The target is a bacterial DUF433 domain-containing protein: MKYVHPRYPRITIDPDVCTGKPCIRGIRFPVTSLLAYLSSGMTYEALLTEFPFLEREDILEALSFSSEMLHENFFRFKKQLNNEVFA

The starting antibody Fv, numbered sequentially along each chain, is: VH: QVQLVQSGAEVKKPGSSVKVSCKASGGDFRLSYLSWVRQAPGQGLEWMGGIELFFGDANYAQKFQGRVTITADESTSTAYMELSSLRSEDTAVYYCARRNFTENPAKRKIIWGQGTMVTVSS VL: DIQMTQSPSTLSASVGDRVTITCRASQSVYSTVAWYQQKPGKAPKLLIYKASSLASGVPSRFSGSGSGTEFTLTISSLQPDDFATYYCQQGDPNYSTFGGGTKVEIK

Predicted structure:
């Protein structure tokens, strides 16, 4: 079953593609790989050249998706910590 | 200079396994993609699978799914390909190939290992 | 898996001939096609990447073209060093397939 988040239509989650990792437009290219390459100093221009299937909008949307996922994980972690303290 | 050096030739019996190593020198090991490609005598090139070295995530050709395992050890800059349940049809030269993510025009875009002959015979 | 159908499988040519080799993908690919030259006993050598970009150190008589499902390698004037087997490859970074190869032989 393929899932597309309503706010991030370029980000797909499909169990048959990269074992269900969030990927760019159903392509076997995970969002996490994109972030890793950026963190290693690759520019947007270098990424678009290296991966011709990428569009600039994919990079921007992947960053936005990742920001939201990190924000959500912070609240989930904080909730878990509070439960352990009061349980 | 970037190089890929593979382990030596192997002779194996049907039903056994082989594990071929591919040691990278030079460059950033993690910022690359490494593939395993084989070539049977007199035949063409056949992609078996590859590994995204940043996270160690492997992908396999459908034909080899379930028989091939591709791994990497960052501490030794070495990738491995293990092929199980060997048959005579698996007799081939096995290559590793590394795709470098570089904008430098003086650097080779794809570097190949020297190849490893694996012979499967009874 | 995306299939790459390469033609012809064998090609006889003379020095100076224009040589064209074709690969067809079973579905559209995003210009992720590479071309390799291989001589007996040696690892393949990259000639063309991203369908039309010439790899470092490759003579300008080699060129690549195509998009979508059909891709071509052209040698504008065949040289003695060009008698070899040629392969196309699609895919990047997480999945790849090769064409069946084209052996270019002296006529």
């Amino acid at each position: 079953m393929k899932y597309v988040h309503p706010r991030y239509p370029r980000i797909t989650i499909d169990p048959d593609v990269c074992t269900g990792k969030p990927c760019i437009r159903g392509i076997r290219f995970p969002v996490t790989s994109l972030l890793a390459y950026l963190s290693s100093g690759m520019t947007y221009e270098a990424l678009l050249t290296e991966f011709p299937f990428l569009e600039r909008e994919d990079i921007l949307e992947a960053l936005s998706f990742s920001s939201e996922m990190l924000h959500e994980n912070f609240f989930r972690f904080k909730k878990q910590l509070n439960n352990e303290v009061f349980a | 200079q970037v190089q890929l050096v593979q382990s030596g030739a192997e002779v194996k019996k049907p039903g056994s396994s082989v594990k071929v190593s591919c040691k990278a020198s030079g460059g950033d090991f993690r910022l690359s993609y490494l593939s395993w490609v084989r070539q049977a005598p007199g035949q063409g090139l056949e992609w078996m699978g590859g590994i995204e070295l940043f996270f160690g995530d492997a992908n396999y050709a459908q034909k080899f799914q379930g028989r091939v395992t591709i791994t990497a050890d960052e501490s030794t800059s070495t990738a491995y390909m293990e092929l199980s349940s060997l048959r005579s049809e698996d007799t081939a030269v096995y290559y590793c190939a590394r795709r470098n993510f570089t904008e430098n025009p003086a650097k080779r875009k794809i570097i190949w290992g020297q190849g490893t002959m694996v012979t499967v015979s009874s | 898996d995306i299939q790459m159908t390469q033609s012809p499988s064998t090609l006889s040519a003379s020095v100076g001939d224009r040589v064209t080799i074709t690969c067809r993908a079973s579905q559209s690919v995003y210009s992720t096609v590479a071309w390799y030259q291989q001589k007996p006993g040696k690892a393949p050598k990259l000639l063309i990447y991203k369908a039309s970009s010439l790899a470092s150190g490759v003579p300008s008589r080699f060129s690549g073209s195509g998009s979508g499902t059909e891709f071509t390698l052209t040698i504008s004037s065949l040289q003695p060093d060009d008698f070899a087997t040629y392969y196309c490859q699609q895919g990047d970074p997480n999945y790849s397939t090769f064409g069946g190869g084209t052996k270019v032989e002296i006529k």

All structures and outcomes here are computed predictions, and no affinity has been measured.

The first candidate mutates E to Y at heavy position 52 and D to G at light position 92. Heavy E52 lies against target Y37 and hydrogen-bonds to it, while light D92 has no stable contact. The candidate is predicted to bind worse, so the starting design remains the running best. No reliable pose emerges, but a bulky tyrosine may fit poorly where the glutamate meets target Y37.

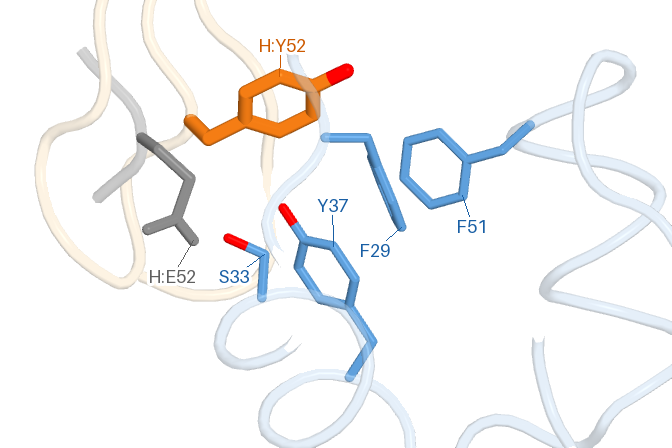
E to Y at heavy position 52, with the old side chain in gray, the new one in orange and target F29, S33, Y37 and F51 in blue. Dashes in these pictures mark polar contacts in a single prediction; only those that persist from model to model count as bonds in the text.

The next candidate changes F to Y at position 54, F to K at 55 and R to Y at 99 in the heavy chain, plus T to V at light position 32. Both phenylalanines rest on target A36, and heavy F55 also reaches target T32. Heavy R99 forms a salt bridge with target E50 and hydrogen-bonds to its backbone, while light T32 grazes target P52. The predicted effect is negative. The binding mode is uncertain, though losing the salt bridge and placing a charge at a nonpolar contact are both plausible costs.

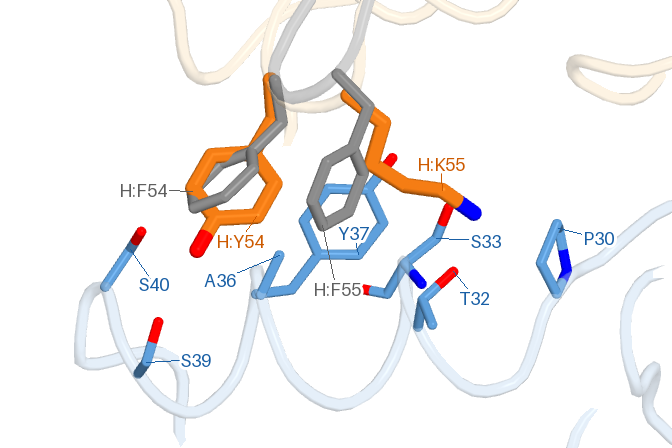
F to Y at heavy position 54 and F to K at 55, overlaid on the earlier pose near target T32, S33 and A36.

Another candidate pairs F to V at heavy position 55 with N to S at heavy position 100. The phenylalanine covers target T32 and A36, and the asparagine only brushes target E50. The pair is expected to reduce affinity. The complex cannot be modelled with confidence, but valine may be too short to replace the ring.

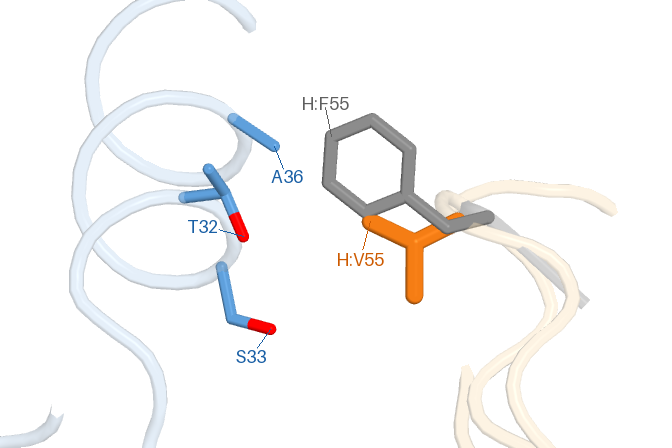
F to V at heavy position 55, overlaid on the earlier pose beside target T32, S33 and A36.

Next, the heavy chain takes R to K at position 99 and K to R at 109, and the light chain T to R at 32 and P to A at 93. Both heavy residues form salt bridges with target E50. Light T32 skims target P52, and light P93 sits against target F29, F51 and F53. This candidate is inferior by the score and has no dependable pose. Both heavy mutations preserve charge, so the cause may be altered salt-bridge geometry, reduced aromatic contact or the added light-chain arginine.

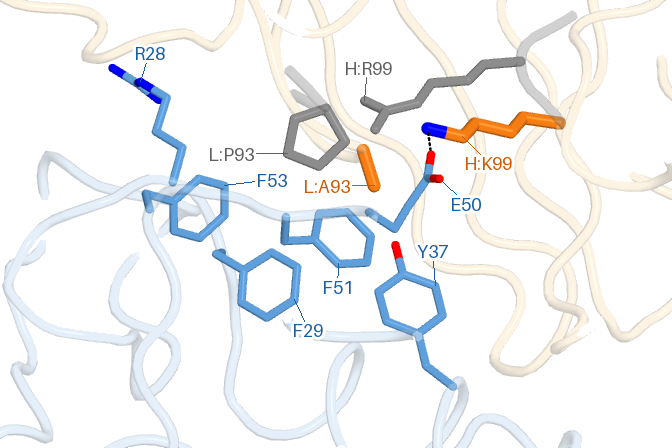
P to A at light position 93 and R to K at heavy position 99, with target F29, E50, F51 and F53.

The following candidate mutates T to V at heavy position 102 and Y to D at light position 95, residues that make glancing contact with target E50 and R28, respectively. It is predicted to bind more weakly, leaving the starting design in place. Its pose is unresolved, and such marginal contacts do not explain the loss.

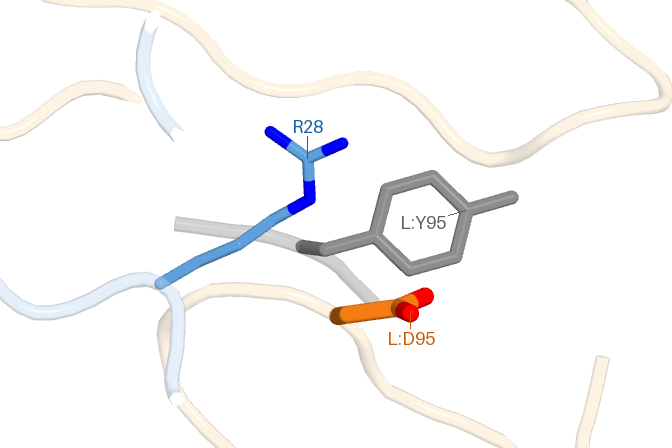
Y to D at light position 95, beside target R28.

Then come T to S at position 102 and A to G at 106 in the heavy chain, with D to L at 92 and P to F at 93 in the light chain. Heavy T102 brushes target E50, light P93 meets target F29, F51 and F53, and the other two have no consistent partner. The candidate is predicted to bind far more tightly and becomes the running best, with all four mutations carried forward.

Light L92 now lies against target F53, and light F93 spreads across target F29, P30, S33, Y37 and F51. Light T32 settles onto target P52, while light N94 loses its hydrogen bond to the backbone of target R28. Neither new heavy residue keeps a contact, so fuller burial of the target's aromatic patch by CDR-L3 is the likely explanation, although no mutation is tested alone.

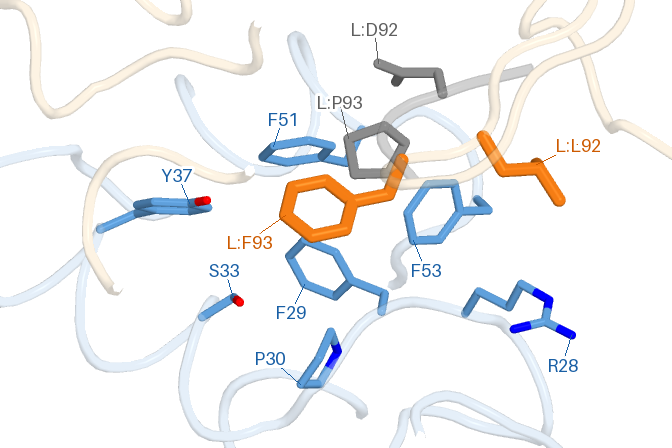
D to L at light position 92 and P to F at 93, with target F29, P30, Y37, F51 and F53.

On this background, a candidate changes K to N at heavy position 109 and N to E at light position 94. The lysine pairs with target E50, and the asparagine lightly touches target C18 and R28. The predicted effect is strongly negative. With no trustworthy pose, the cost of removing the salt bridge cannot be separated from that of adding an acid to CDR-L3.

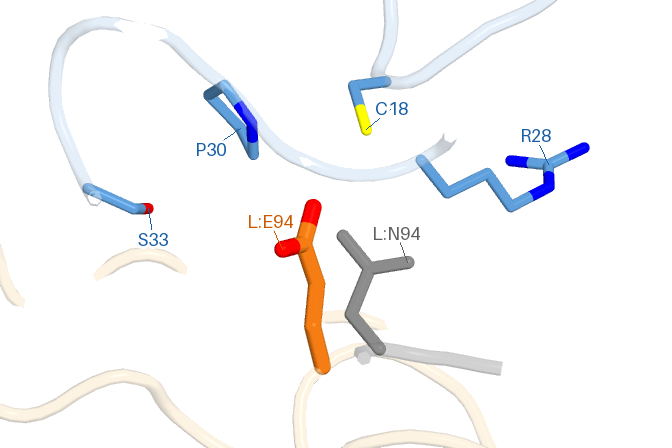
N to E at light position 94, near target C18, R28, P30 and S33.

The next mutations restore two starting residues: G to A at heavy position 106 and F to P at light position 93. The glycine has no lasting contact, whereas the phenylalanine spans the patch around target F29, Y37 and F51. This candidate is predicted to bind worse. Light P93 reaches only target F29 and F53, and heavy A106 finds no partner. Heavy E103 gains hydrogen bonds to target T43, but heavy L31 leaves target Y37, and heavy F101 and K109 lose their interactions with target E50. The pattern suggests that the ring helps seat this design, though an effect of the glycine on loop shape remains possible.

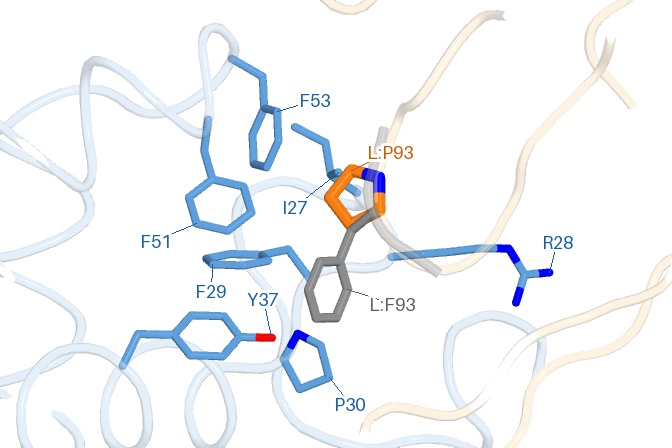
F to P at light position 93, with target F29, P30, Y37, F51 and F53.

A further candidate combines F to K at heavy position 55 and D to Y at heavy 57 with T to V at light 32 and N to D at light 94. Heavy F55 covers target T32 and A36, and heavy D57 forms a salt bridge with target K21. Light T32 rests on target P52, and light N94 grazes target C18 and R28. The set is expected to reduce affinity sharply. No convincing pose results, but CDR-H2 plausibly suffers from giving up both a nonpolar contact and a charge pair.

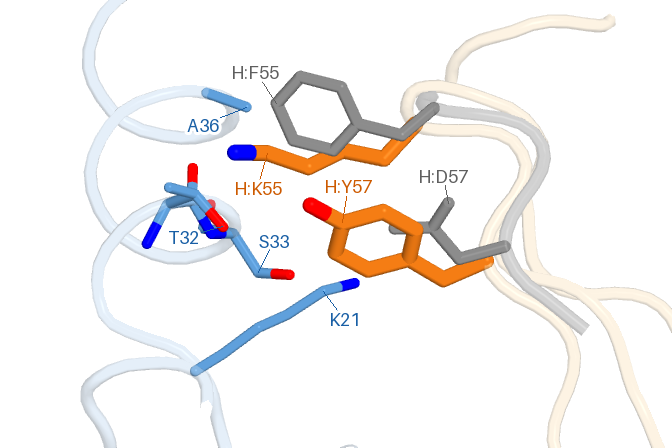
F to K at heavy position 55 and D to Y at 57, overlaid on the earlier pose near target K21, T32 and A36.

Another candidate rewrites the light chain's CDR-L3, with L to R at position 92, F to R at 93, N to S at 94 and Y to F at 95. The first two residues cover the target's aromatic patch, and the others skim target R28. It is far inferior by the score. Its placement is uncertain, but burying two arginines against a largely nonpolar surface is probably costly.

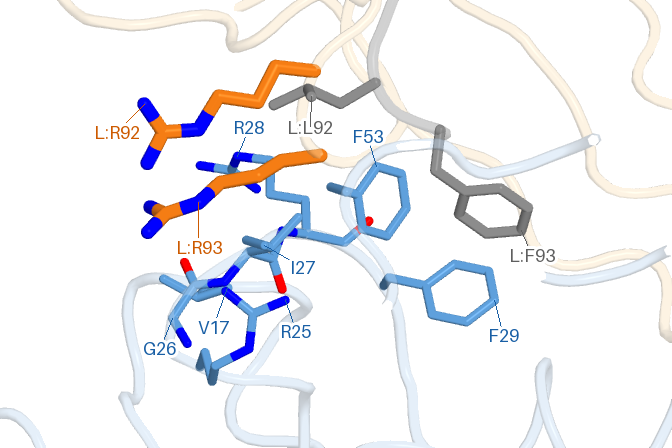
L to R at light position 92 and F to R at 93, overlaid on the earlier pose near target I27, R28, F29 and F53.

In the heavy chain, the next candidate mutates L to Y at position 31, F to L at 54, F to P at 55 and N to G at 100. The leucine contacts target Y37 and S40, the phenylalanines share target A36, and the asparagine brushes target E50. It is predicted to bind much more weakly and yields no reliable structure. Proline may distort CDR-H2, or tyrosine may crowd the target helix.

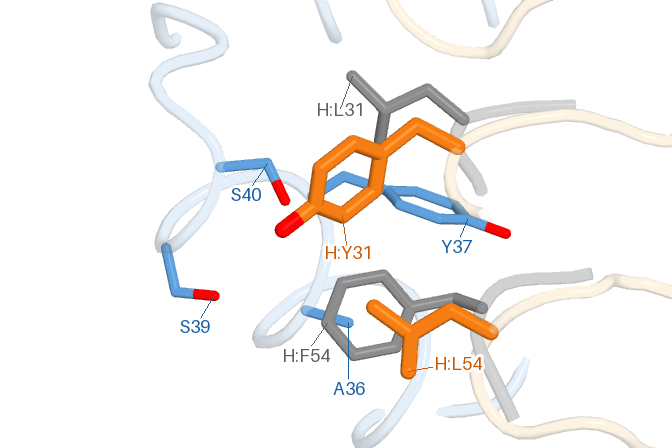
L to Y at heavy position 31 and F to L at 54, overlaid on the earlier pose near target A36, Y37 and S40.

The following candidate changes E to L at heavy position 103 and N to V at heavy position 104, where neither residue has a steady partner in the running best. The pair is expected to enhance affinity, and both mutations join the running best. Heavy L103 nestles against target G41 and M42 and makes a backbone-to-backbone hydrogen bond with target T43, while heavy V104 grazes target T43 and A46. Heavy P105 now meets target E45 and A46, and the backbone of heavy S102 hydrogen-bonds to target E50. This closer fit of CDR-H3 appears to outweigh the loss of the salt bridge from heavy K109.

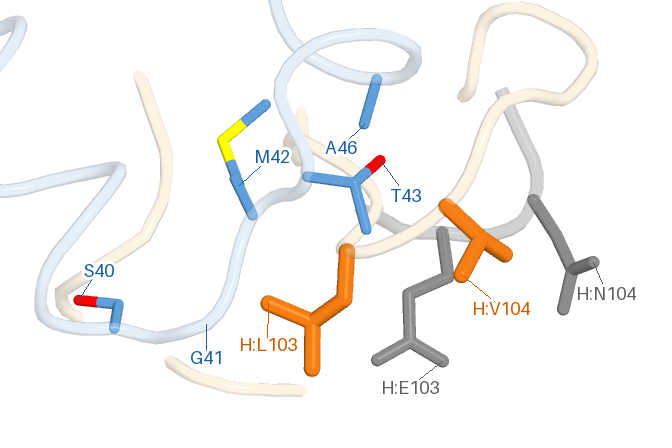
E to L at heavy position 103 and N to V at 104, with the earlier binder overlaid on the new pose near target G41, M42, T43 and A46.

Next, S to Y at heavy position 102 accompanies F to P at light position 93. The serine's backbone bonds to target E50, and the phenylalanine covers the aromatic patch. Predicted binding is essentially unchanged, and the running best stays. Heavy Y102 skims target M42 and A46, light P93 contacts target I27, F29 and F53, and light N94 regains its bond to the backbone of target R28. Some packing disappears, including that of light L92 on target F53. Gains may offset losses here, which suggests that phenylalanine's advantage over proline depends on the rest of the design.

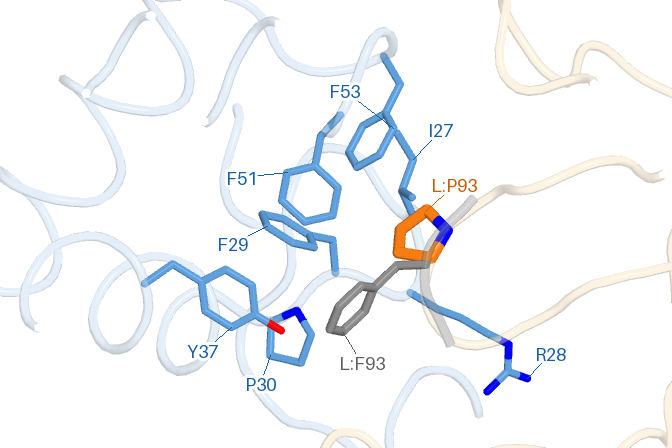
F to P at light position 93, with target I27, R28, F29, F51 and F53.

Another candidate carries F to L at heavy positions 54 and 55, L to Y at heavy 103 and F to I at light 93. The heavy phenylalanines together cover target T32 and A36, heavy L103 engages target G41 through T43, and light F93 lies on the aromatic patch. The predicted effect is negative. Both leucines keep contact with the helix, but heavy Y103 has no stable partner and light I93 reaches only target F29 and F51. Heavy R99 and S102 also lose hydrogen bonds to target E50. A looser CDR-H3 and reduced coverage at light 93 probably outweigh new hydrogen bonds to target S33 and R28.

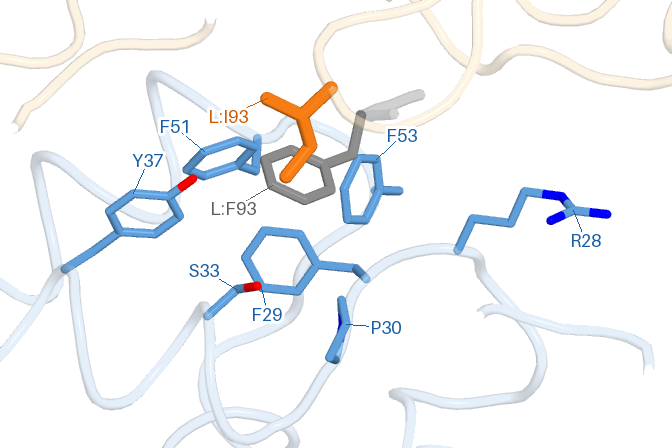
F to I at light position 93, with target F29, P30, S33, Y37 and F51.

The next set is E to Y at position 52, F to M at 54 and F to Y at 101 in the heavy chain, with L to F at light position 92. Heavy E52 hydrogen-bonds to target Y37, heavy F54 touches target A36, and heavy F101 sits among target Y37, M42, E50 and F51. Light L92 meets target I27 and F53. The candidate is predicted to bind far worse and cannot be placed reliably. A buried hydroxyl at heavy 101 could be costly, and tyrosine at heavy 52 again accompanies a loss, but neither is isolated.

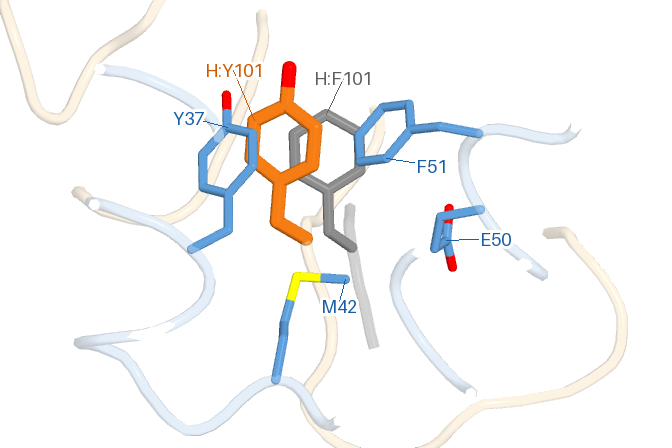
F to Y at heavy position 101, overlaid on the earlier pose among target Y37, M42, E50 and F51.

A further candidate mutates F to L at heavy position 55 and N to F at heavy position 100. The old ring rests on target T32 and A36, and the asparagine just reaches target E50. It is superior by the score and becomes the running best. Each new residue keeps its predecessor's contacts. The backbone of heavy L103 gains a further hydrogen bond to target T43, while heavy L31 leaves target S40 and M42 and heavy S102 loses its bond to target E50. These contacts do not clearly explain the gain, though a small shift in CDR-H3 may contribute.

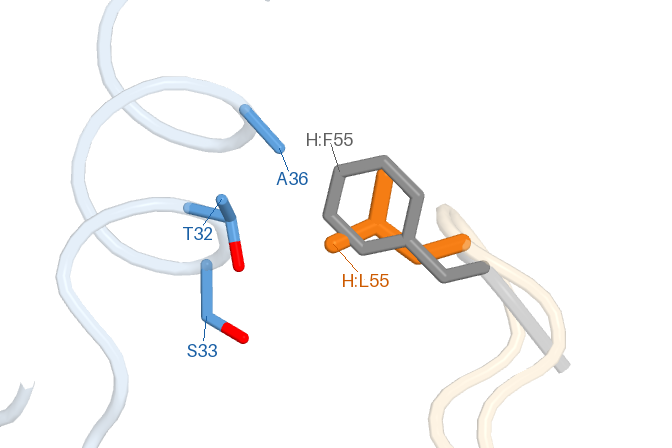
F to L at heavy position 55, beside target T32, S33 and A36.

That candidate is the overall best and is predicted, with a confidently modelled interface, to bind far better than the start. It carries the new residues L55, F100, S102, L103, V104 and G106 in the heavy chain and L92 and F93 in the light chain: VH: QVQLVQSGAEVKKPGSSVKVSCKASGGDFRLSYLSWVRQAPGQGLEWMGGIELFLGDANYAQKFQGRVTITADESTSTAYMELSSLRSEDTAVYYCARRFFSLVPGKRKIIWGQGTMVTVSS VL: DIQMTQSPSTLSASVGDRVTITCRASQSVYSTVAWYQQKPGKAPKLLIYKASSLASGVPSRFSGSGSGTEFTLTISSLQPDDFATYYCQQGLFNYSTFGGGTKVEIK

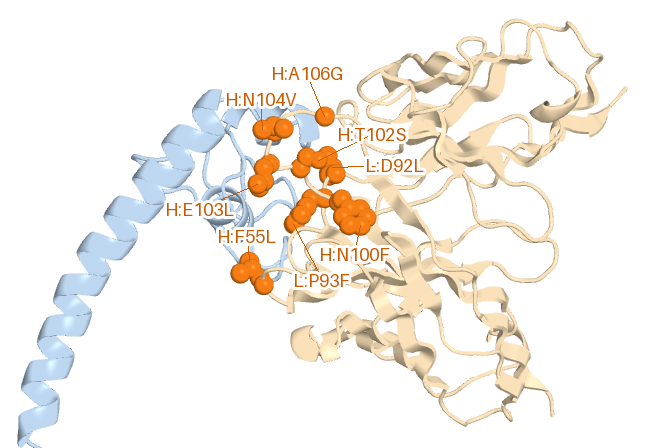
The final complex, with the target in pale blue, the binder in pale orange and side chains that differ from the start as orange spheres.

The predictions favor broad nonpolar coverage of the target's aromatic patch at F29, Y37, F51 and F53, supplied by leucine at light 92 and phenylalanine at light 93 and heavy 101. Proline at light 93 keeps pace only in the candidate that also carries heavy Y102. They also favor leucine and valine together at heavy 103 and 104, with CDR-H3 lying along target G41 to A46. Target T32 and A36 suit sizeable hydrophobic side chains at heavy 54 and 55, and leucine suffices at 55.

Around these contacts, the favored designs keep heavy E52 for target Y37, heavy D57 for target K21 and heavy R99 for target E50. The changes to avoid are positive charges at light 92 and 93, lysine, valine or proline at heavy 55, and tyrosine at heavy 52, 101 or 103. Each appears only alongside other mutations, so its individual cost is an inference.